The target was a coil-containing protein from an unclassified Caudoviricetes virus, possibly just one domain of it.

Target sequence: MKCDIGHFEIKAEGRCYNLIPSFENIMKLGDGEELIDIYNTLHGIAEAPEHPEILKDFYVYLVGLSAEVIRACSDIDPSLLLVDVVDRNGKFKLKLGSGKKLTPERQIILAAGLVRHGVAGVNPDIKSKAKGKAATSVDLWEFINTARVHLEITRNEALSLTMTEFAKMMHIKFPPEKTAVDVISDDEYDEAMSRLAAINKIRDVH

The site included two helical patches, around target L55 and Y59 and around I109 and R116, plus the loop from G44 to H51 and the C-terminal tail. The binder was a 77-residue minibinder that lay across it mainly with one helix.

Starting binder: MKTLKLELEFDDDDGDTIEIYVYRDSDPGNDTIVVIIKYDGEEYEFTYDVDGWDDETIELLITLVVLRPLVRFEMLN

Structure prediction before any mutation:
Amino acid sequence: MKCDIGHFEIKAEGRCYNLIPSFENIMKLGDGEELIDIYNTLHGIAEAPEHPEILKDFYVYLVGLSAEVIRACSDIDPSLLLVDVVDRNGKFKLKLGSGKKLTPERQIILAAGLVRHGVAGVNPDIKSKAKGKAATSVDLWEFINTARVHLEITRNEALSLTMTEFAKMMHIKFPPEKTAVDVISDDEYDEAMSRLAAINKIRDVH
Amino acid sequence: MKTLKLELEFDDDDGDTIEIYVYRDSDPGNDTIVVIIKYDGEEYEFTYDVDGWDDETIELLITLVVLRPLVRFEMLN
Repeated sequence: MKCDIGHFEIKAEGRCYNLIPSFENIMKLGDGEELIDIYNTLHGIAEAPEHPEILKDFYVYLVGLSAEVIRACSDIDPSLLLVDVVDRNGKFKLKLGSGKKLTPERQIILAAGLVRHGVAGVNPDIKSKAKGKAATSVDLWEFINTARVHLEITRNEALSLTMTEFAKMMHIKFPPEKTAVDVISDDEYDEAMSRLAAINKIRDVH
Repeated sequence: MKTLKLELEFDDDDGDTIEIYVYRDSDPGNDTIVVIIKYDGEEYEFTYDVDGWDDETIELLITLVVLRPLVRFEMLN
């Protein structure tokens, strides 16, 4: 069952792994440019290297990146589940372990889902087309502080939000049909939602 | 000769349909993968020169180029 705010649960061999792409967990992956790079790498439409050896190396890179995303979001050490990358004679290879590990493909899908909820947000209230250029960076502290001030929650509560959860709470408290000017300026609300929409913009290939 | 390799159709959470078509176009001196993605009234076409590639690597390419759009729809139905 898929969680609406991006929380995933995996039960394997008597352990329960809670994967939470909260602001504080996602920040472990890097700065705002690195977060957008990770998101675009995992979500790029039809982007693939056009050389077979580079493609194979890129696939290994994706599996390794997905492992890092999952580690950042997991409440307990998920190493028993993960397909890892190892160095064998100067080449990076997948370590296909025995047992109940994820497949490389499912690991990539899971990591992509985590960064979708943690970096971009699944927000039905963002209009379908963002104006302007796709984002090249994200400042998560801007969203965290918006939550502290305008959702009136503590710093620790704000850090525990996913981007999806933040967007849903903002929509409930400041619906587009209401005058948000009384509580939050239209410019501040529109700016935050515009930044979320820019993160969600599909890569323009033309 | 153009051969359909994959045809997928999914709806997003808003009810918008995503269609993905993957063809392999193999003629003398030409071996390409063509990916067509239709979404939100738009159509995107991508071509990849795979001349000289083995079949396993071509299947990996197909996996990678369709995997990313599918994750937008909650982990492949």

All structures and effects on binding here were computed, and none was tested experimentally. Each mutant made its replacements in the running best binder.

## Mutant 1: Y48W, E74W, M75I

Strand residue Y48 grazed target A48 and E50, loop residue E74 grazed target R116, and its neighbor M75 had no steady partner. This variant's predicted grip was looser than before. No reliable pose emerged, so the contacts could not identify a culprit.

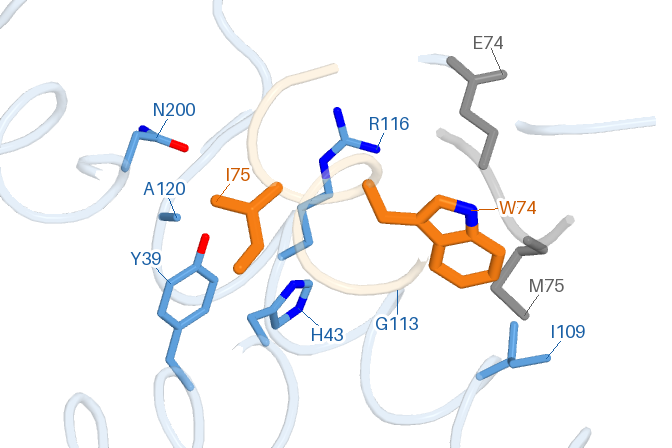
E74W and M75I on the earlier pose near target H43, I109 and R116, with old side chains gray, new ones orange and target residues blue. In every panel, a dashed line is a polar contact in that particular model; some don't hold up in repeat predictions, and the text doesn't count them.

## Mutant 2: M75I

This time only M75, which lacked a steady contact, was replaced. M75I probably improved binding, going by the prediction, and was carried forward. The isoleucine only brushed target I109, but the pose shifted: binder D13 formed a salt bridge with target K2, L70 met target I109, and L76 hydrogen-bonded to the backbone of target R106. The benefit may have come from reseating the binder.

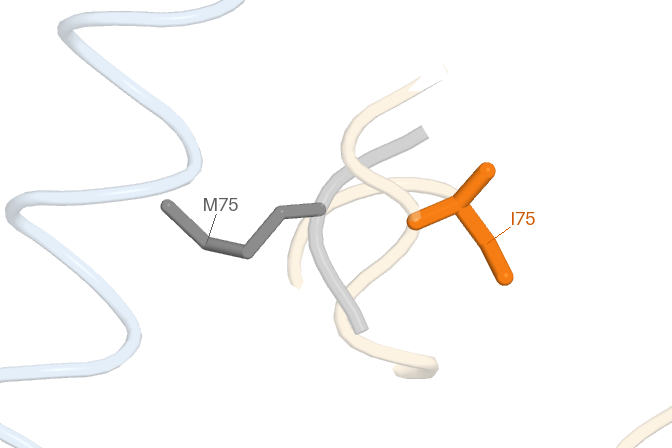
M75I, with the old binder laid onto the new pose.

## Mutant 3: L64I, L67I, E74L

On the helix, L64 rested against target L55 and Y59, and L67 against target E105, I108 and I109. E74 now had a salt bridge with target R116. Predicted binding went sharply downward, with no dependable pose. Beta-branched residues suit helices less well than leucine, and E74L removed a charge pair, so either could have contributed.

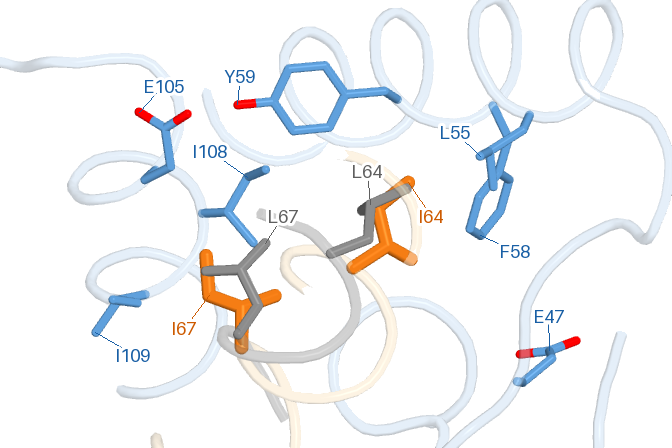
L64I and L67I near target L55, Y59, I108 and I109.

## Mutant 4: L61I, E74A, L76F

Helix residue L61 touched target L55, E74 paired with target R116, and loop residue L76 lay against target F8, I109 and L110. This binder was predicted to underperform the running best badly. Its placement was uncertain, leaving the loss of E74's charge as one suspect among several.

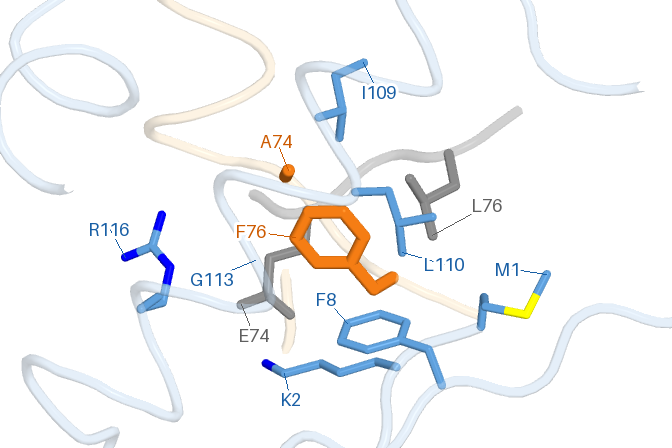
L76F and E74A on the earlier pose near target F8, I109 and R116.

## Mutant 5: L64V, V71W

L64 covered target L55 and Y59, while V71, further along the helix, sat among target H43, I109 and A112. The modeled grip was looser than before. In a shifted pose, valine met target L55, F58 and L62, tryptophan merely grazed target I109, and E74 lost its salt bridge. Tryptophan may have been too bulky for V71's niche, though it was never tried alone.

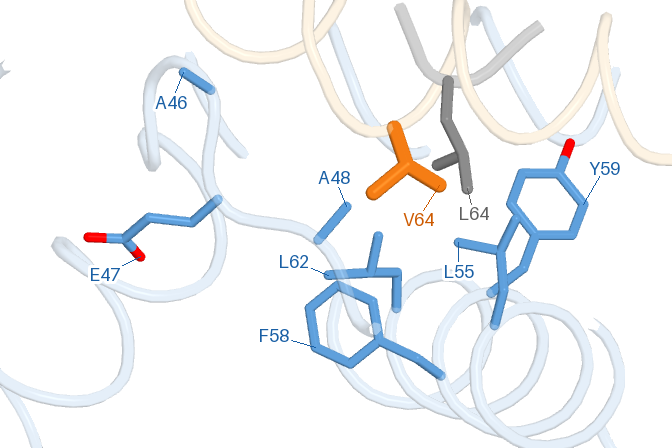
L64V near target L55, F58, Y59 and L62.

## Mutant 6: T57D, L64Y, L76Y

Helix residue T57 touched target P52 and hydrogen-bonded to target K56. L64 lay on target L55 and Y59, and L76 on target F8, I109 and L110. The trio probably improved binding in the model, and all were kept.

The pose shifted, and D57 made a salt bridge with target K56. Y64 reached target I45, A48, L55, F58 and L62 and hydrogen-bonded to the backbone of target A46. Y76 spread across target F8, H43, I109, A112, G113 and R116. Charge pairing and broader aromatic coverage plausibly helped, but their shares could not be separated.

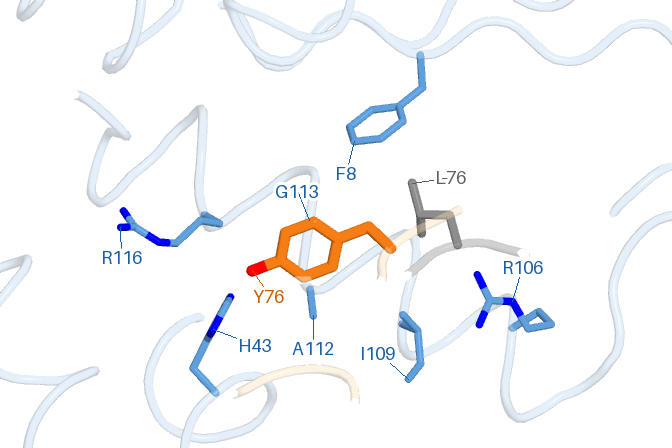
L76Y near target F8, H43, I109 and R116, with the old binder laid onto the new pose.

## Mutant 7: F46H, L67M

Strand residue F46 had no steady contact by now, and L67 touched target I45, E105, I108 and I109. The computed direction for binding was upward, and both replacements stayed.

H46 skimmed target E47 and H206, while M67 kept leucine's partners except I45. Elsewhere, binder R68 settled against target A46, V71 met target I45, and R72 hydrogen-bonded to the backbone of target G44. A closer fit to that loop may explain the gain, whichever replacement caused it.

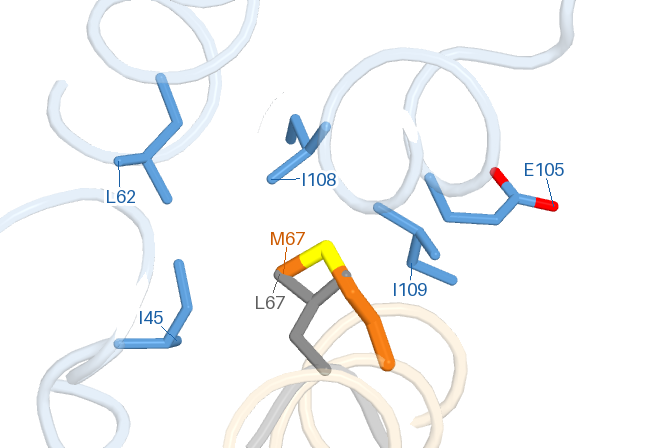
L67M near target I45, E105, I108 and I109.

## Mutant 8: D11E, R72K

Strand residue D11 had no steady partner. Helix residue R72 hydrogen-bonded to the backbone of target G44, I45 and V205 and formed a salt bridge with target D204. The binder was predicted to roughly match the running best, which stayed. E11 remained unengaged, and K72 lost the backbone bonds but kept the salt bridge, so the positive charge may have sufficed here.

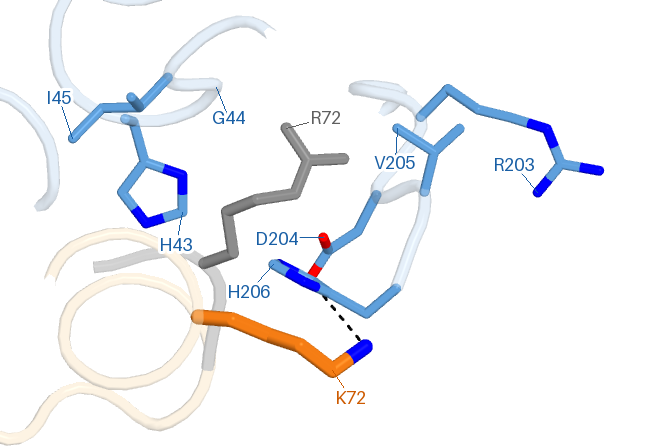
R72K near target G44, I45, D204 and H206.

## Mutant 9: T47V, T63K, R72K

Strand residue T47 had no steady contact, helix residue T63 touched target E105, and R72 linked the target's loop and tail. The predicted grip was far looser than before. V47 stayed unengaged and K63 still touched target E105, but K72 held nothing steadily, and binder R68 lost packing on target I45 and E47. Since R72K had been tolerated earlier, T47V or the combination may have unsettled this region.

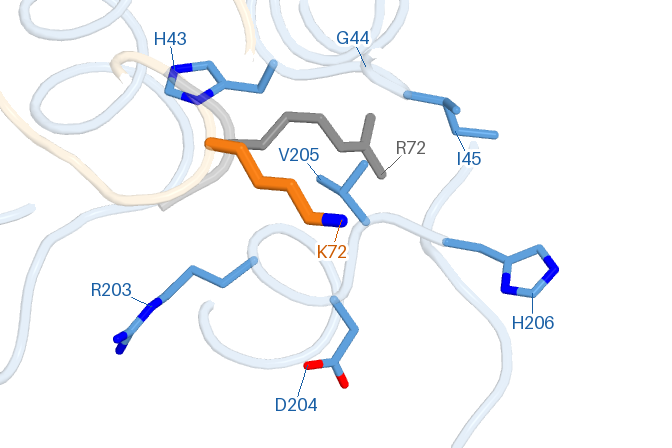
R72K near target G44, D204, V205 and H206.

## Mutant 10: D49N, Y64F

Strand residue D49 had no steady partner. Y64 lay among target I45, A48, L55, F58 and Y59 and hydrogen-bonded to the backbone of target A46. These replacements probably impaired modeled binding. N49 made no steady contact, and F64 kept most of the packing but lost that bond. Binder Y48 and R68 also lost polar links to target E47. The tyrosine hydroxyl may have steadied the target's loop, although D49N was not ruled out.

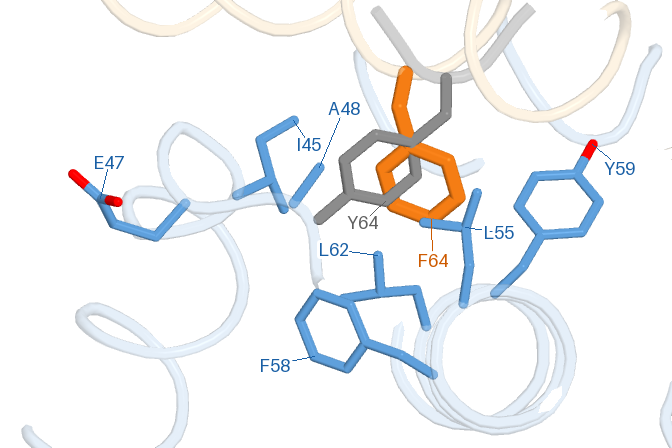
Y64F near target I45, A48, L55 and F58.

## Mutant 11: Y48K, R68Q

Y48 hydrogen-bonded to target E47 and rested on target A48. Helix residue R68 bonded to the backbone of target I45 and A46 and paired with E47's charge. Expected binding headed steeply downward. K48 only brushed target A48, and Q68 kept the bond to target A46 but lost the salt bridge. Binder R72 also lost its bonds to target G44 and I45, suggesting that the contacts along this loop supported one another.

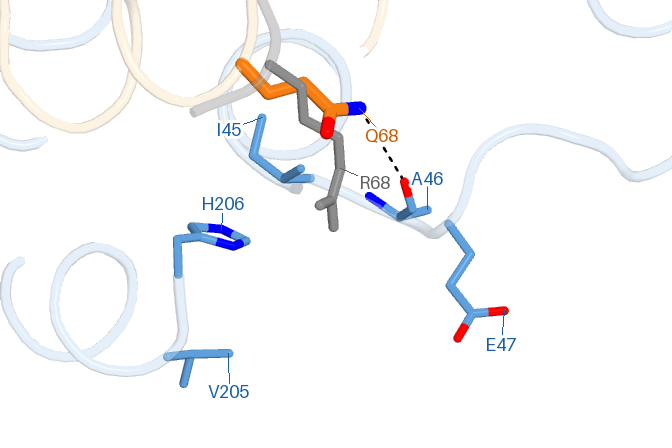
R68Q near target I45, A46 and E47.

## Mutant 12: D13Y, T63R, Y64H

Loop residue D13 had a salt bridge with target K2, T63 touched target E105, and Y64 filled the hydrophobic patch by target L55 and F58. The binder was predicted to fall far short of the running best. No trustworthy pose was found. A smaller, more polar ring at 64 or the lost charge pair could have mattered.

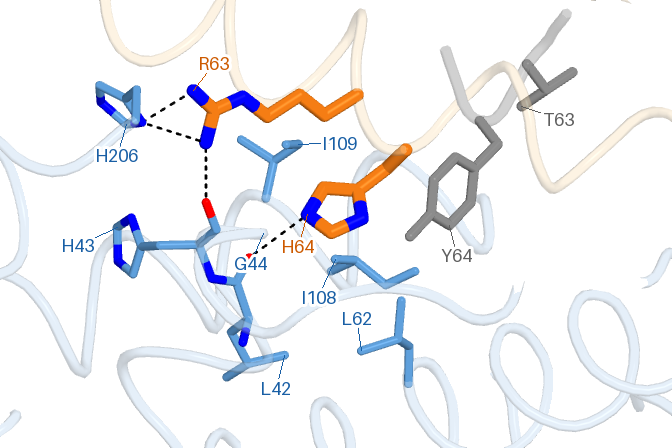
Y64H and T63R near target L42, L62, I108 and I109.

## Mutant 13: L60F, F73L

L60 leaned on target L55, K56 and Y59, and F73, at the helix's far end, on target H206. The computed grip was much looser than before. With no convincing pose, the contacts left open whether added bulk at 60 or the lost ring at 73 was responsible.

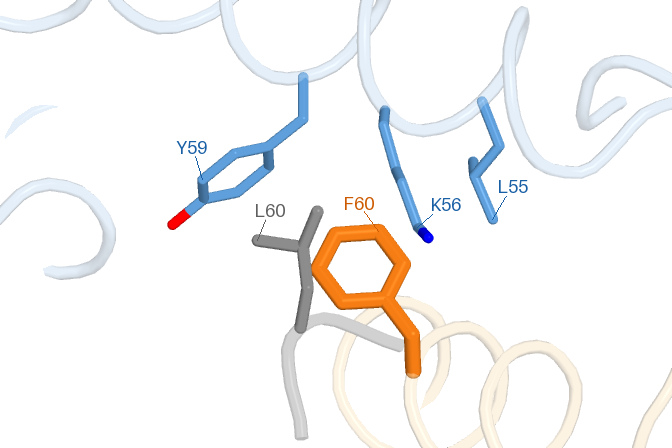
L60F near target L55, K56 and Y59.

## Mutant 14: H46R, R68Y

H46 skimmed target E47 and H206, while R68 held the target's I45 to E47 stretch through backbone bonds and a salt bridge. The pair probably impaired predicted binding severely. R46 took over the salt bridge to target E47, but Y68 only packed against target I45, A46 and H206, and binder Y64 lost its backbone bond. Relocating the charge apparently could not replace the hydrogen bonding.

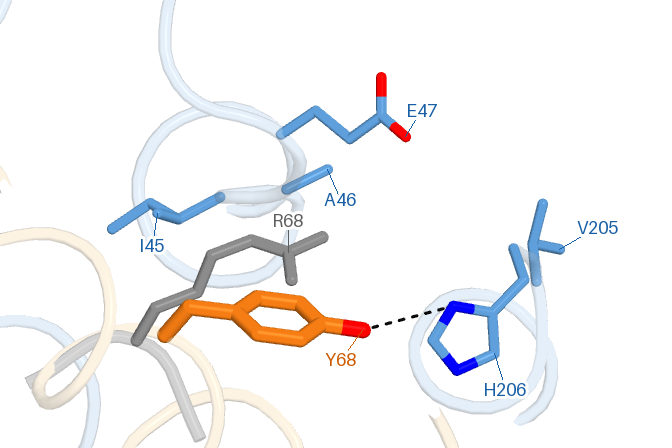
R68Y near target I45, A46, E47 and H206.

## Mutant 15: T63K, R68K

T63 touched target E105, and R68 gripped target I45, A46 and E47. Modeled binding moved downward. K63 gained a salt bridge with target E105, but K68 only grazed target I45 and E47, and binder R72 lost backbone bonds to the loop. Lysine kept the charge but lacked arginine's broad hydrogen-bonding group, which this loop seemed to need.

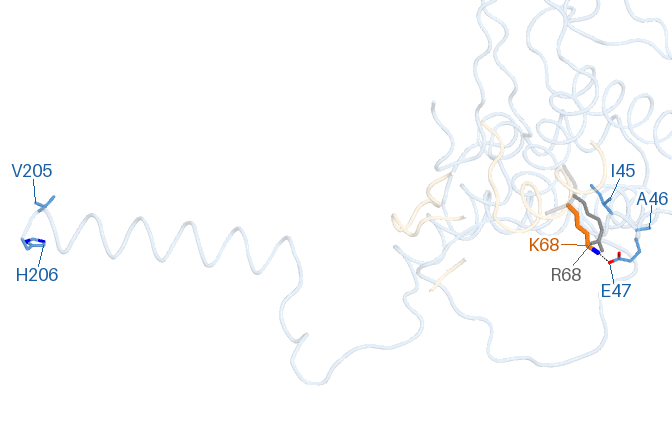
R68K near target I45, A46 and E47.

## Mutant 16: Y64V

Y64 spanned the target's L55 to Y59 patch and bonded to the backbone of target A46. The valine binder was predicted to underperform the running best by a wide margin. V64 reached only target L55 and F58, the pose shifted, and binder R68 lost its bond to target I45. This lone replacement suggested that tyrosine's reach from the helical patch to the loop anchored the binder.

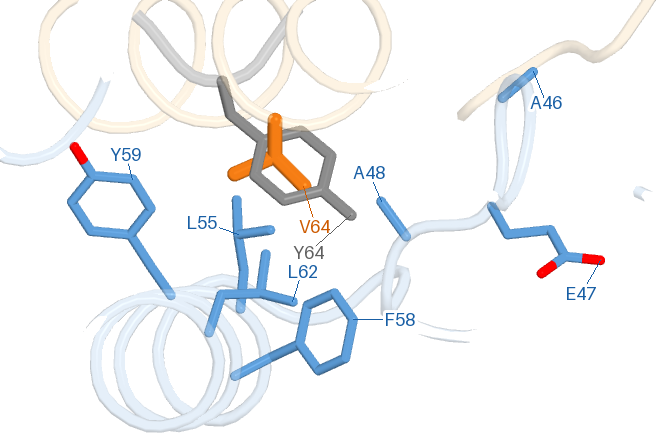
Y64V near target A46, L55, F58 and Y59.

## Mutant 17: T63K

T63 rested against target E105. The variant's predicted grip was no tighter or looser than before, so it was not kept. K63 touched target E105 without a salt bridge, and binder R72 lost its links to target I45 and D204. This neutral result pointed toward R68K as the main liability in mutant 15.

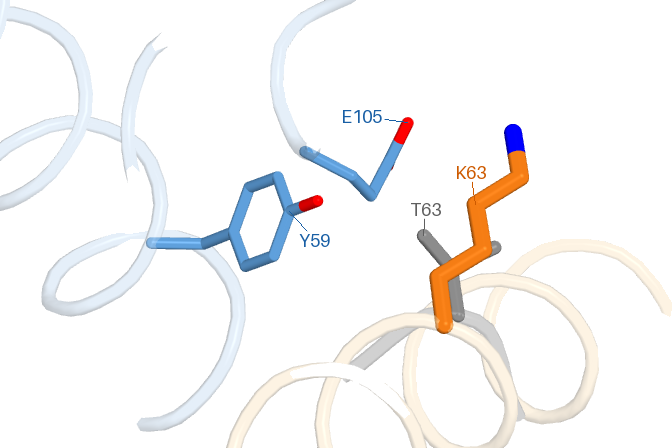
T63K near target Y59 and E105.

## The overall best

Mutant 7 was the overall best, carrying F46H, T57D, L64Y, L67M, M75I and L76Y. Its predicted binding was far better than the starting binder's, and its interface was modeled with confidence.

Final binder: MKTLKLELEFDDDDGDTIEIYVYRDSDPGNDTIVVIIKYDGEEYEHTYDVDGWDDEDIELLITYVVMRPLVRFEIYN

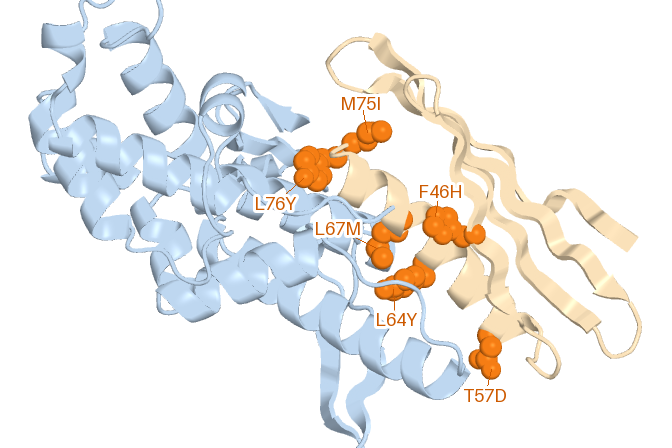
The final complex, with the target pale blue, the binder pale orange and side chains that differ from the start as orange spheres.

## What this target wanted

The predictions favored tyrosine at binder position 64, covering target L55, F58 and Y59 while bonding to the A46 backbone, and arginine at 68 for the target's I45 to E47 stretch. Position 72 suited a positive side chain near target D204, though lysine held that contact inconsistently.

The favored design also placed L60 and L61 on target L55, and M67, a compact V71 and aromatic Y76 around target I109, with I75 the only replacement predicted to help alone. Acidic D13, D57 and E74 paired with target K2, K56 and R116.

The predictions argued most directly against shrinking Y64, and consistently against replacing R68. Extra bulk at 60 or 71 and loss of the acid at 74 also looked unfavorable, but were only tried alongside other replacements.